Notes on a minibinder for a Hyphomicrobiales head-to-tail stopper

Target, the head-to-tail stopper protein or possibly one domain of it: MSAVPSAAAAQQRAYRRQFAKSGETVTFRRGTGPTGRNISVRARVTTFRADEIVGDIQQSDLKVVVLAEDVTFDPPFEKGDRILVHGRTMTIVGPPNDKTRRVGGVLIAYEFAVRG

Starting binder, 93 residues: VDLVELFNQFRLQDDFPGSDEDDFVEDFSDFISVFRAQGTSTTELLAQLLQAMTLLDQSPSVSRKRRRRLRRAFQRLFRKLAKRALASDDDDQ

Backbone model:
Amino acid sequence: MSAVPSAAAAQQRAYRRQFAKSGETVTFRRGTGPTGRNISVRARVTTFRADEIVGDIQQSDLKVVVLAEDVTFDPPFEKGDRILVHGRTMTIVGPPNDKTRRVGGVLIAYEFAVRG
Amino acid sequence: VDLVELFNQFRLQDDFPGSDEDDFVEDFSDFISVFRAQGTSTTELLAQLLQAMTLLDQSPSVSRKRRRRLRRAFQRLFRKLAKRALASDDDDQ
Repeated sequence: MSAVPSAAAAQQRAYRRQFAKSGETVTFRRGTGPTGRNISVRARVTTFRADEIVGDIQQSDLKVVVLAEDVTFDPPFEKGDRILVHGRTMTIVGPPNDKTRRVGGVLIAYEFAVRG
Repeated sequence: VDLVELFNQFRLQDDFPGSDEDDFVEDFSDFISVFRAQGTSTTELLAQLLQAMTLLDQSPSVSRKRRRRLRRAFQRLFRKLAKRALASDDDDQ
């Protein structure tokens, strides 16, 4: 039986630990009205560095990193999805980055912009 | 996947300000344990840790405060690994 721990699991543990200390739980909303769906996701919300402001990203946008394991929607992201943070409803801008925060093919976290 | 790749993900985590030295040491000790269980030698892990420290020194996006914390964390990890390499050289060839 395999008892060898995986690097992906270790990185997931590292992200959980750090998000617990410096992150926050936010609401990921899909749809409007009474049929809308909300899920809670652990997130880190920051600003973009100047060298990250490219394409459609604006300096006033917020960068959001969410733990991939918390995103239970299928598909994980759709046009019109929103993040509720600090009493504000913000729209997800552009496609989320699901490429760079991977270990051994396992996605650890999504990164995307929100605008409100 | 190696320690350098995992460090690069942490280096890009400017969005995690304030992570302290002990948390970094805990996370990277966990990574080291995983790679040792997968068969990576202590000597090879030392080399990867040194490479990661070099990348830290070349990272302009890391704040001065975070750079100091990470440097101290790497020094602690390096000392632990170097001690282990000396103790287990016979086994880790």

The site runs along a helix near the target's N-terminus, from A7 to S22, and takes in P5 and S6 just before it, the strand residues R44 and V65, and the loop from T100 to G104. The binder meets it with its first two helices and the loop between them. All structures and binding outcomes here come from computation, and none is measured.

Step 1 combines D15Q and D23E. Binder D15, in the loop, touches target T46 and hydrogen-bonds through its backbone to R44, while binder D23, in helix 2, forms a salt bridge with target K21. Once both are introduced, the binder is predicted to be neither tighter nor weaker. Q15 loses the T46 contact but keeps the backbone bond, and E23 keeps the salt bridge, which probably explains the tie. The pair is not kept.

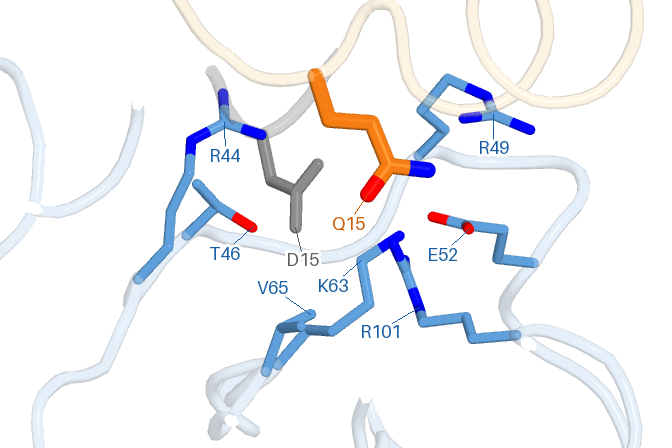
D15Q near target R44 and T46, with the old side chain in gray, the new one in orange and target residues in blue. In every panel, a dashed line is a polar contact in that particular model; the text counts only contacts that most of the models share.

Step 2 is F16D, at a loop phenylalanine that rests against target Q18, F19 and R44. In silico, the mutation should not alter affinity appreciably. D16 hydrogen-bonds to target S22 instead, and the neighboring binder residues 15 and 17 let go of R44. A polar contact may be compensating for the lost packing, or the packing may matter little. F16 stays.

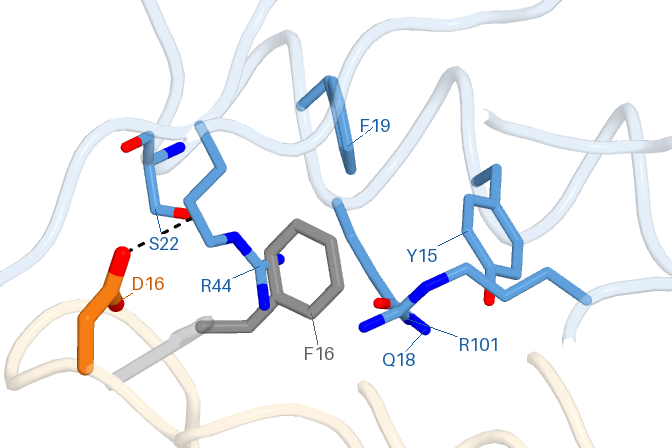
F16D with target Y15, Q18, F19, S22 and R44.

Step 3 is E26P. The glutamate, in helix 2, lies against target R17 and forms a salt bridge with it. The binder bearing P26 is predicted to engage the target far less tightly than the best design so far. No reliable pose emerges. Proline lacks the backbone NH that a helix needs, so it probably distorts a helix that supplies much of the interface. It is dropped.

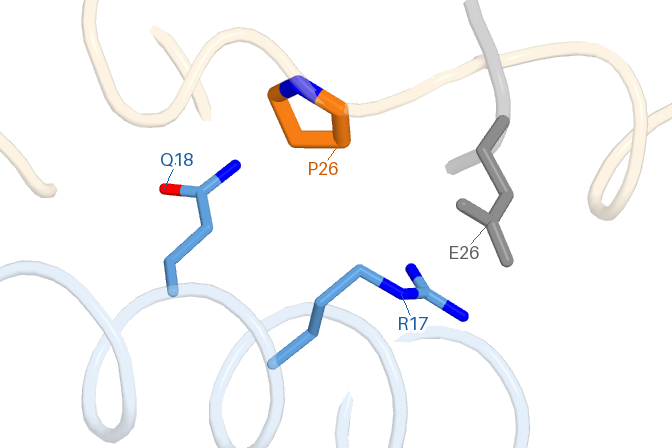
E26P laid onto the earlier design's pose, beside target R17 and Q18.

Step 4 is D27I. This helix 2 aspartate touches target A14, pairs with R17 and hydrogen-bonds to Q18. With I27 installed, the design is expected to prove a superior binder. The isoleucine packs against target A14 and Q18, and binder D23 also comes to rest on Q18. The small, nonpolar A14 and the aliphatic stem of Q18 seem to suit a hydrocarbon side chain better than a carboxylate, which is costly to strip of water. D27I is carried forward.

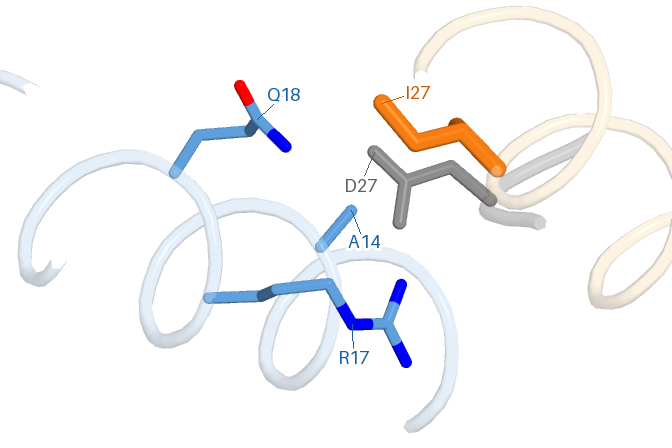
D27I with target A14, R17 and Q18.

Step 5 combines V1R and V34W. Binder V1 touches target V103, and binder V34, in helix 2, sits on target P5 and S6. Binding is examined for the double variant, and the computed result is a large loss relative to the best design so far. The complex has no dependable arrangement. Tryptophan may be too bulky for its spot, or arginine a poor partner for V103, but the two effects cannot be separated. Both valines stay.

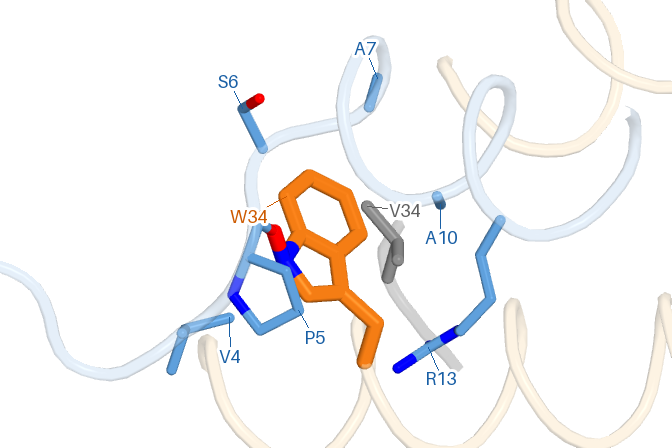
V34W with target P5, S6, A7 and nearby residues.

Step 6 is E26V, at a glutamate that by now only grazes target R17. A quick computational pass suggests that it helps binding. V26 packs against R17, while binder D23 gains a salt bridge to that arginine and binder D20 gains one to target K21. Valine plausibly covers the arginine's hydrocarbon stem and leaves its charge to D23. This also suggests that proline's trouble here lies in the backbone more than in the missing acid. E26V is carried forward.

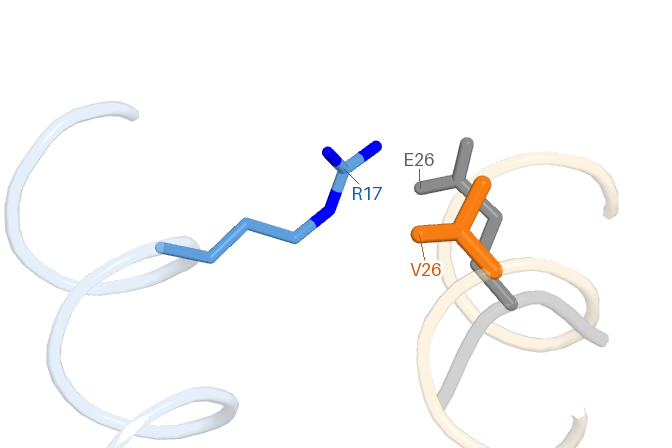
E26V beside target R17.

Step 7 combines two loop mutations, D15G and S19A. Binder D15 now lies against target Y15, hydrogen-bonds to it and pairs with R101, and binder S19 hydrogen-bonds to target Q18. Once these are introduced, the modelled binder is about as tight as before. G15 has no lasting contact, and A19 only brushes Q18. These polar links may be worth little more than the bonds to water they replace. Neither mutation is kept.

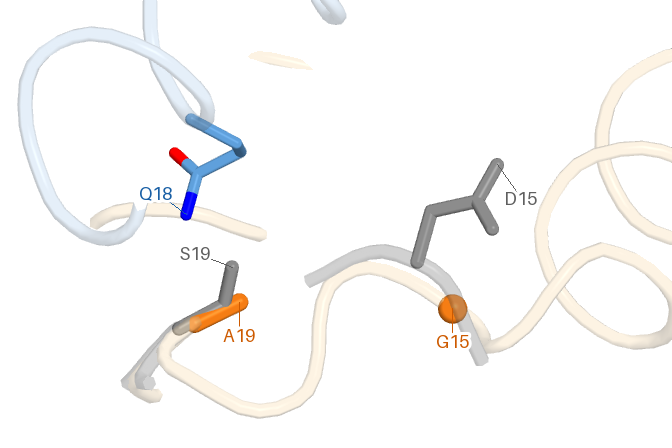
D15G and S19A, with the old binder laid onto the new pose and target Q18 drawn.

Step 8 is D23Q. Binder D23 now bridges to both target R17 and K21 and packs against Q18 and K21. In silico, the mutation should lower affinity sharply. Q23 makes only a glancing contact with Q18, and binder Q13, D15 and S19 lose hydrogen bonds as well. Since glutamate is tolerated here in step 1, albeit in an earlier design and with a second mutation, the negative charge is the likely requirement. D23 stays.

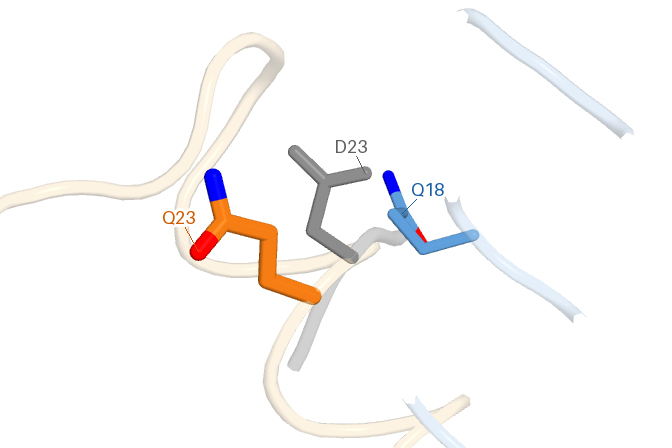
D23Q, with the old binder laid onto the new pose and target Q18 drawn.

Step 9 is A37S, at a helix 2 alanine that touches target P5. The binder bearing S37 is predicted to engage the target about as tightly as the best design so far. The serine makes no persistent contact, and binder V34 and Q38 lose their links to P5, but new contacts form with target A3 and V4. The target's N-terminal stretch seems able to settle in more than one way. A37 stays.

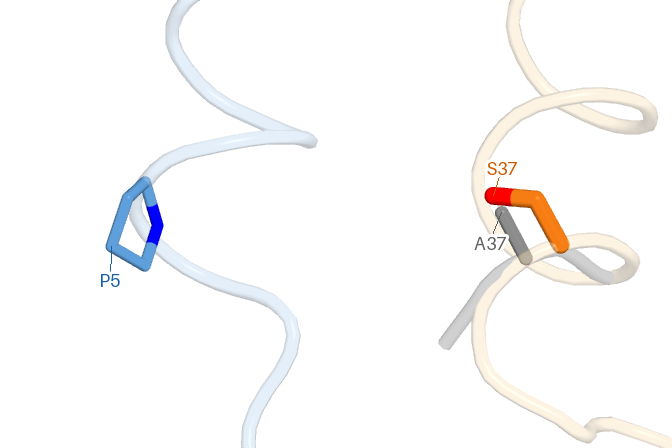
A37S beside target P5.

Step 10 is S19L, replacing the loop serine that hydrogen-bonds to target Q18. With L19 installed, the design is expected to be an equivalent binder. Leucine packs against Q18, and binder L12 picks up target A14, Y15 and Q18, while binder V1 loses target V103 and binder Q9 loses its hydrogen bonds. The gains and losses may simply cancel. The mutation is not kept.

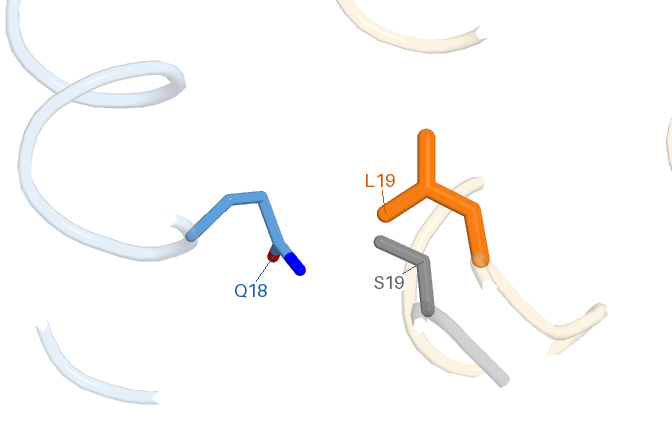
S19L beside target Q18.

Step 11 combines D15N and F31P. Binder D15 contacts target Y15 and R101, and binder F31, in helix 2, lies across target A10, Q11 and A14. For this variant, the computed result is a heavy loss of binding. No convincing pose is found. Proline is the likelier cause, since it removes the ring and can disrupt the helix, while other replacements of D15 are tolerated, but this step does not isolate it. Both are dropped.

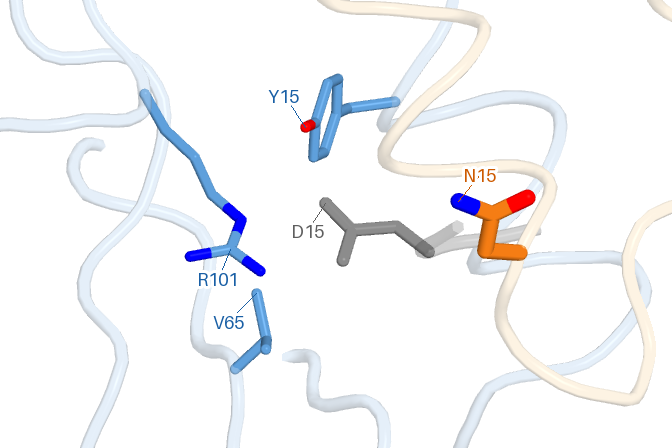
D15N laid onto the earlier design's pose, with target Y15, V65 and R101.

Step 12 is F31S alone, changing that same ring over target A10, Q11 and A14. A quick pass predicts that it hurts binding badly. Again the binder finds no reliable placement. The two target alanines leave a shallow nonpolar patch that a phenyl ring can cover and a small, polar serine presumably cannot, so the loss does not require a proline. F31 stays.

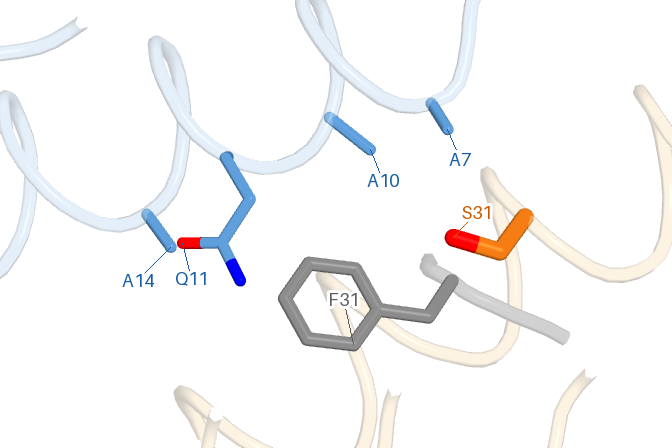
F31S with target A7, A10, Q11 and A14.

Step 13 combines P17E and L77V. Binder P17, in the loop, rests on target R44, and binder L77, in helix 4, has no regular contact with the target. Once both are introduced, predicted binding is essentially unchanged. E17 only skims target Q18 and R44, and V77 stays out of the interface. Binder D14 gains bonds to target R44 and K63 as some packing on Q18 and F19 disappears, suggesting that the loop can trade contacts. Neither is kept.

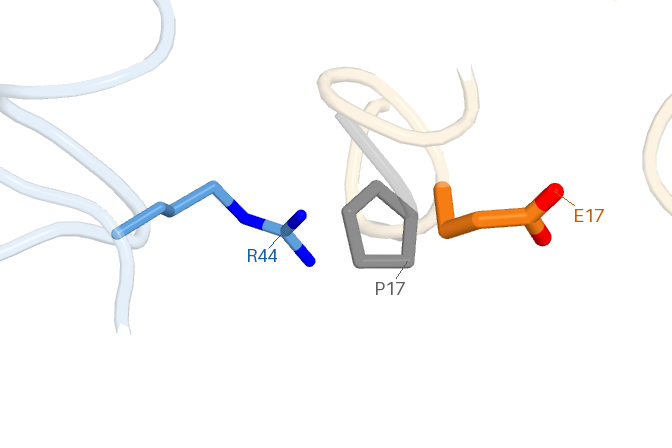
P17E beside target R44.

Step 14 combines R11A and G18D. Binder R11, in helix 1, makes no lasting target contact, and binder G18, in the loop, just reaches target K21. In silico, the pair should raise affinity. D18 hydrogen-bonds to target S22, A11 remains uninvolved, and binder F10 gains packing on target Y15. The new bond is a plausible reason, but both mutations also make the binder more negative opposite a basic site, so the credit cannot be assigned. Both are carried forward.

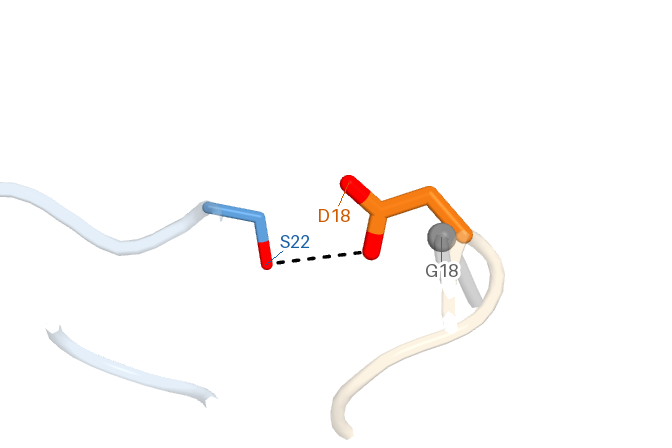
G18D beside target S22.

Step 15 is F35Y, at a helix 2 ring in only marginal contact with target A7. The binder bearing Y35 is modelled as engaging the target as tightly as the best design so far, or near enough. Tyrosine packs against A7 and binder F10 reaches target Q18, but binder V1 loses A7. At this edge of the site, the added hydroxyl seems to offer no net benefit. F35 stays.

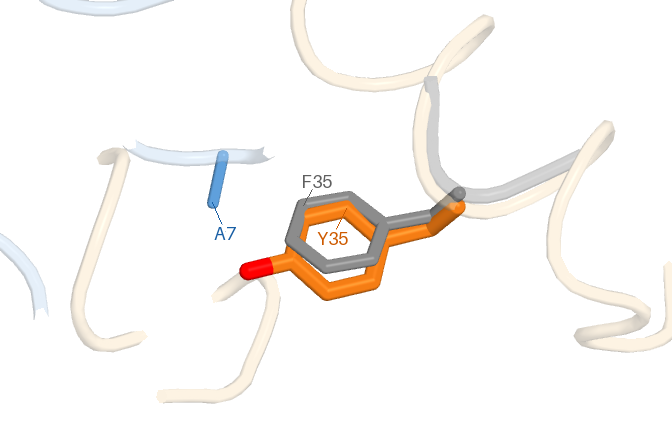
F35Y beside target A7.

Step 16 is V34G, at the valine sitting on target P5 and S6. With G34 installed, the design is expected to be a far inferior binder. Glycine holds no contact, and binder A37 comes off P5 too. Removing the side chain probably empties a useful packing spot and loosens the helix. Together with the less clear-cut tryptophan result, this hints that a medium-sized nonpolar residue fits best. V34 stays.

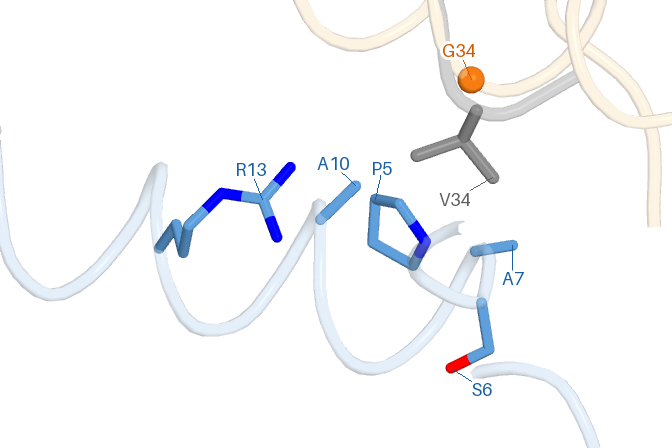
V34G with target P5, S6, A7, A10 and R13.

Step 17 is F31K, again at the ring covering target A10, Q11 and A14. When binding is examined, the predicted result is a large loss relative to the best design so far. There is no trustworthy pose. Lysine is long but lacks a broad nonpolar face, and it brings positive charge near target R13 and R17. As with serine and proline, the missing ring is the simplest explanation. It is dropped.

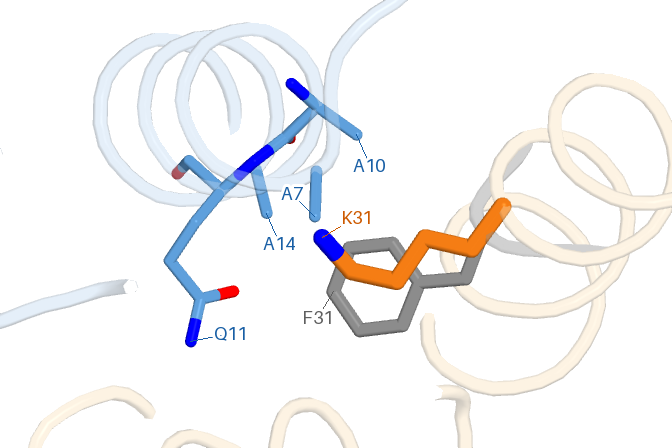
F31K laid onto the earlier design's pose, with target A7, A10, Q11 and A14.

Step 18 combines D18G and S88G. Binder D18 hydrogen-bonds to target S22, and binder S88, in helix 4, has no steady partner on the target. A quick computational pass suggests that the pair hurts binding. G18 only grazes target K21 and S22, G88 makes no contact, and binder D15 leaves target Y15, though a few contacts appear elsewhere. With step 14, this supports a useful role for D18, although neither step tests it alone. Both are dropped.

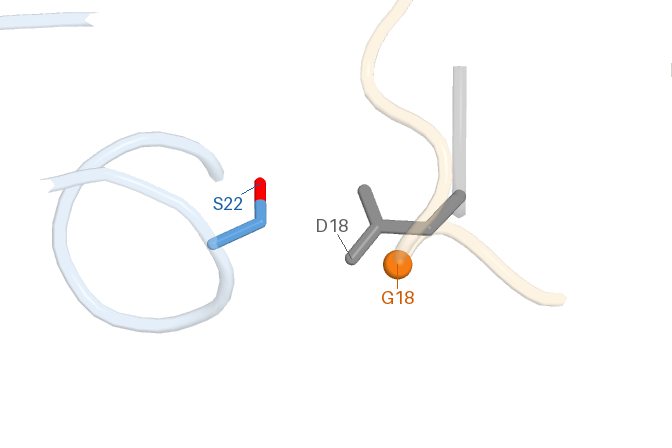
D18G beside target S22.

Step 19 is S19A, this time on its own, at the serine bonded to target Q18. Once it is introduced, the binder is predicted to be neither tighter nor weaker. A19 scarcely reaches Q18, and binder D14 gains a salt bridge to target R49. In line with the earlier alanine and leucine variants, the serine's hydrogen bond appears dispensable. The mutation is not kept.

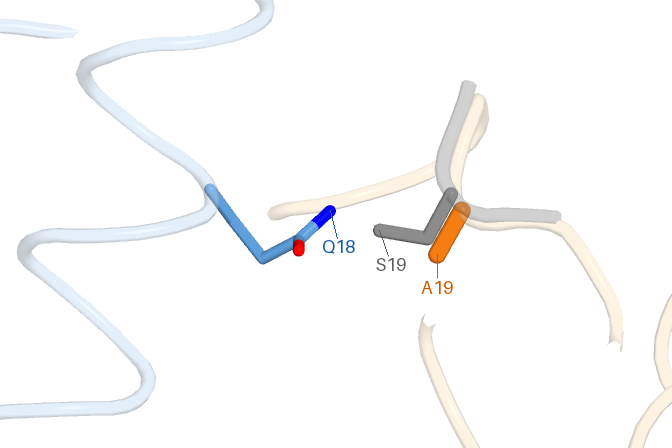
S19A beside target Q18.

The best design overall is the one from step 14, carrying R11A, G18D, E26V and D27I. Its interface is modelled with confidence, and it is predicted to bind far better than the starting design.

Final binder: VDLVELFNQFALQDDFPDSDEDDFVVIFSDFISVFRAQGTSTTELLAQLLQAMTLLDQSPSVSRKRRRRLRRAFQRLFRKLAKRALASDDDDQ

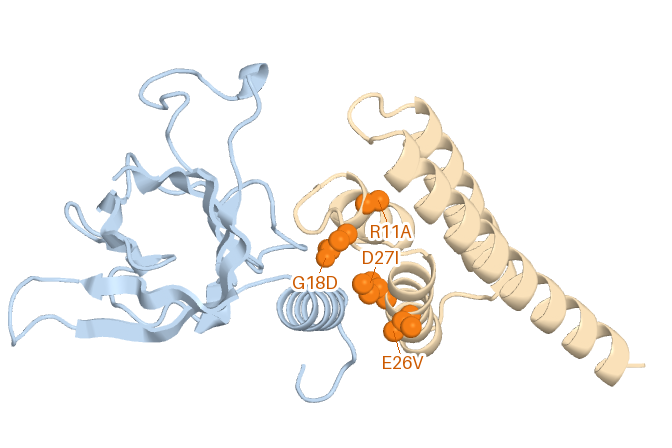
The final complex, with the target in pale blue, the binder in pale orange and the side chains that differ from the start as orange spheres.

Against this target, the predictions favor an unbroken binder helix 2 that lays a nonpolar stripe along the target's N-terminal helix. Binder position 31 wants a large hydrophobic side chain, here phenylalanine, over target A10, Q11 and A14. Position 34 wants a compact one such as valine on target P5 and S6. At 26 and 27, valine and isoleucine do better than the original acids, packing on target A14 and the stems of R17 and Q18.

Beside that stripe, the predictions favor well-placed negative charge: an acid at binder 23 for target R17 and K21, and probably aspartate at 18 for target S22. Binder D20 and D30 also pair with target K21 and R13, but are untested. Binder loop positions 15, 16, 17 and 19 and edge positions 35 and 37 accept substitutions with little predicted effect. The changes to avoid are proline within helix 2, a small polar or positive residue at 31, a neutral amide at 23, and glycine or possibly a very bulky residue at 34.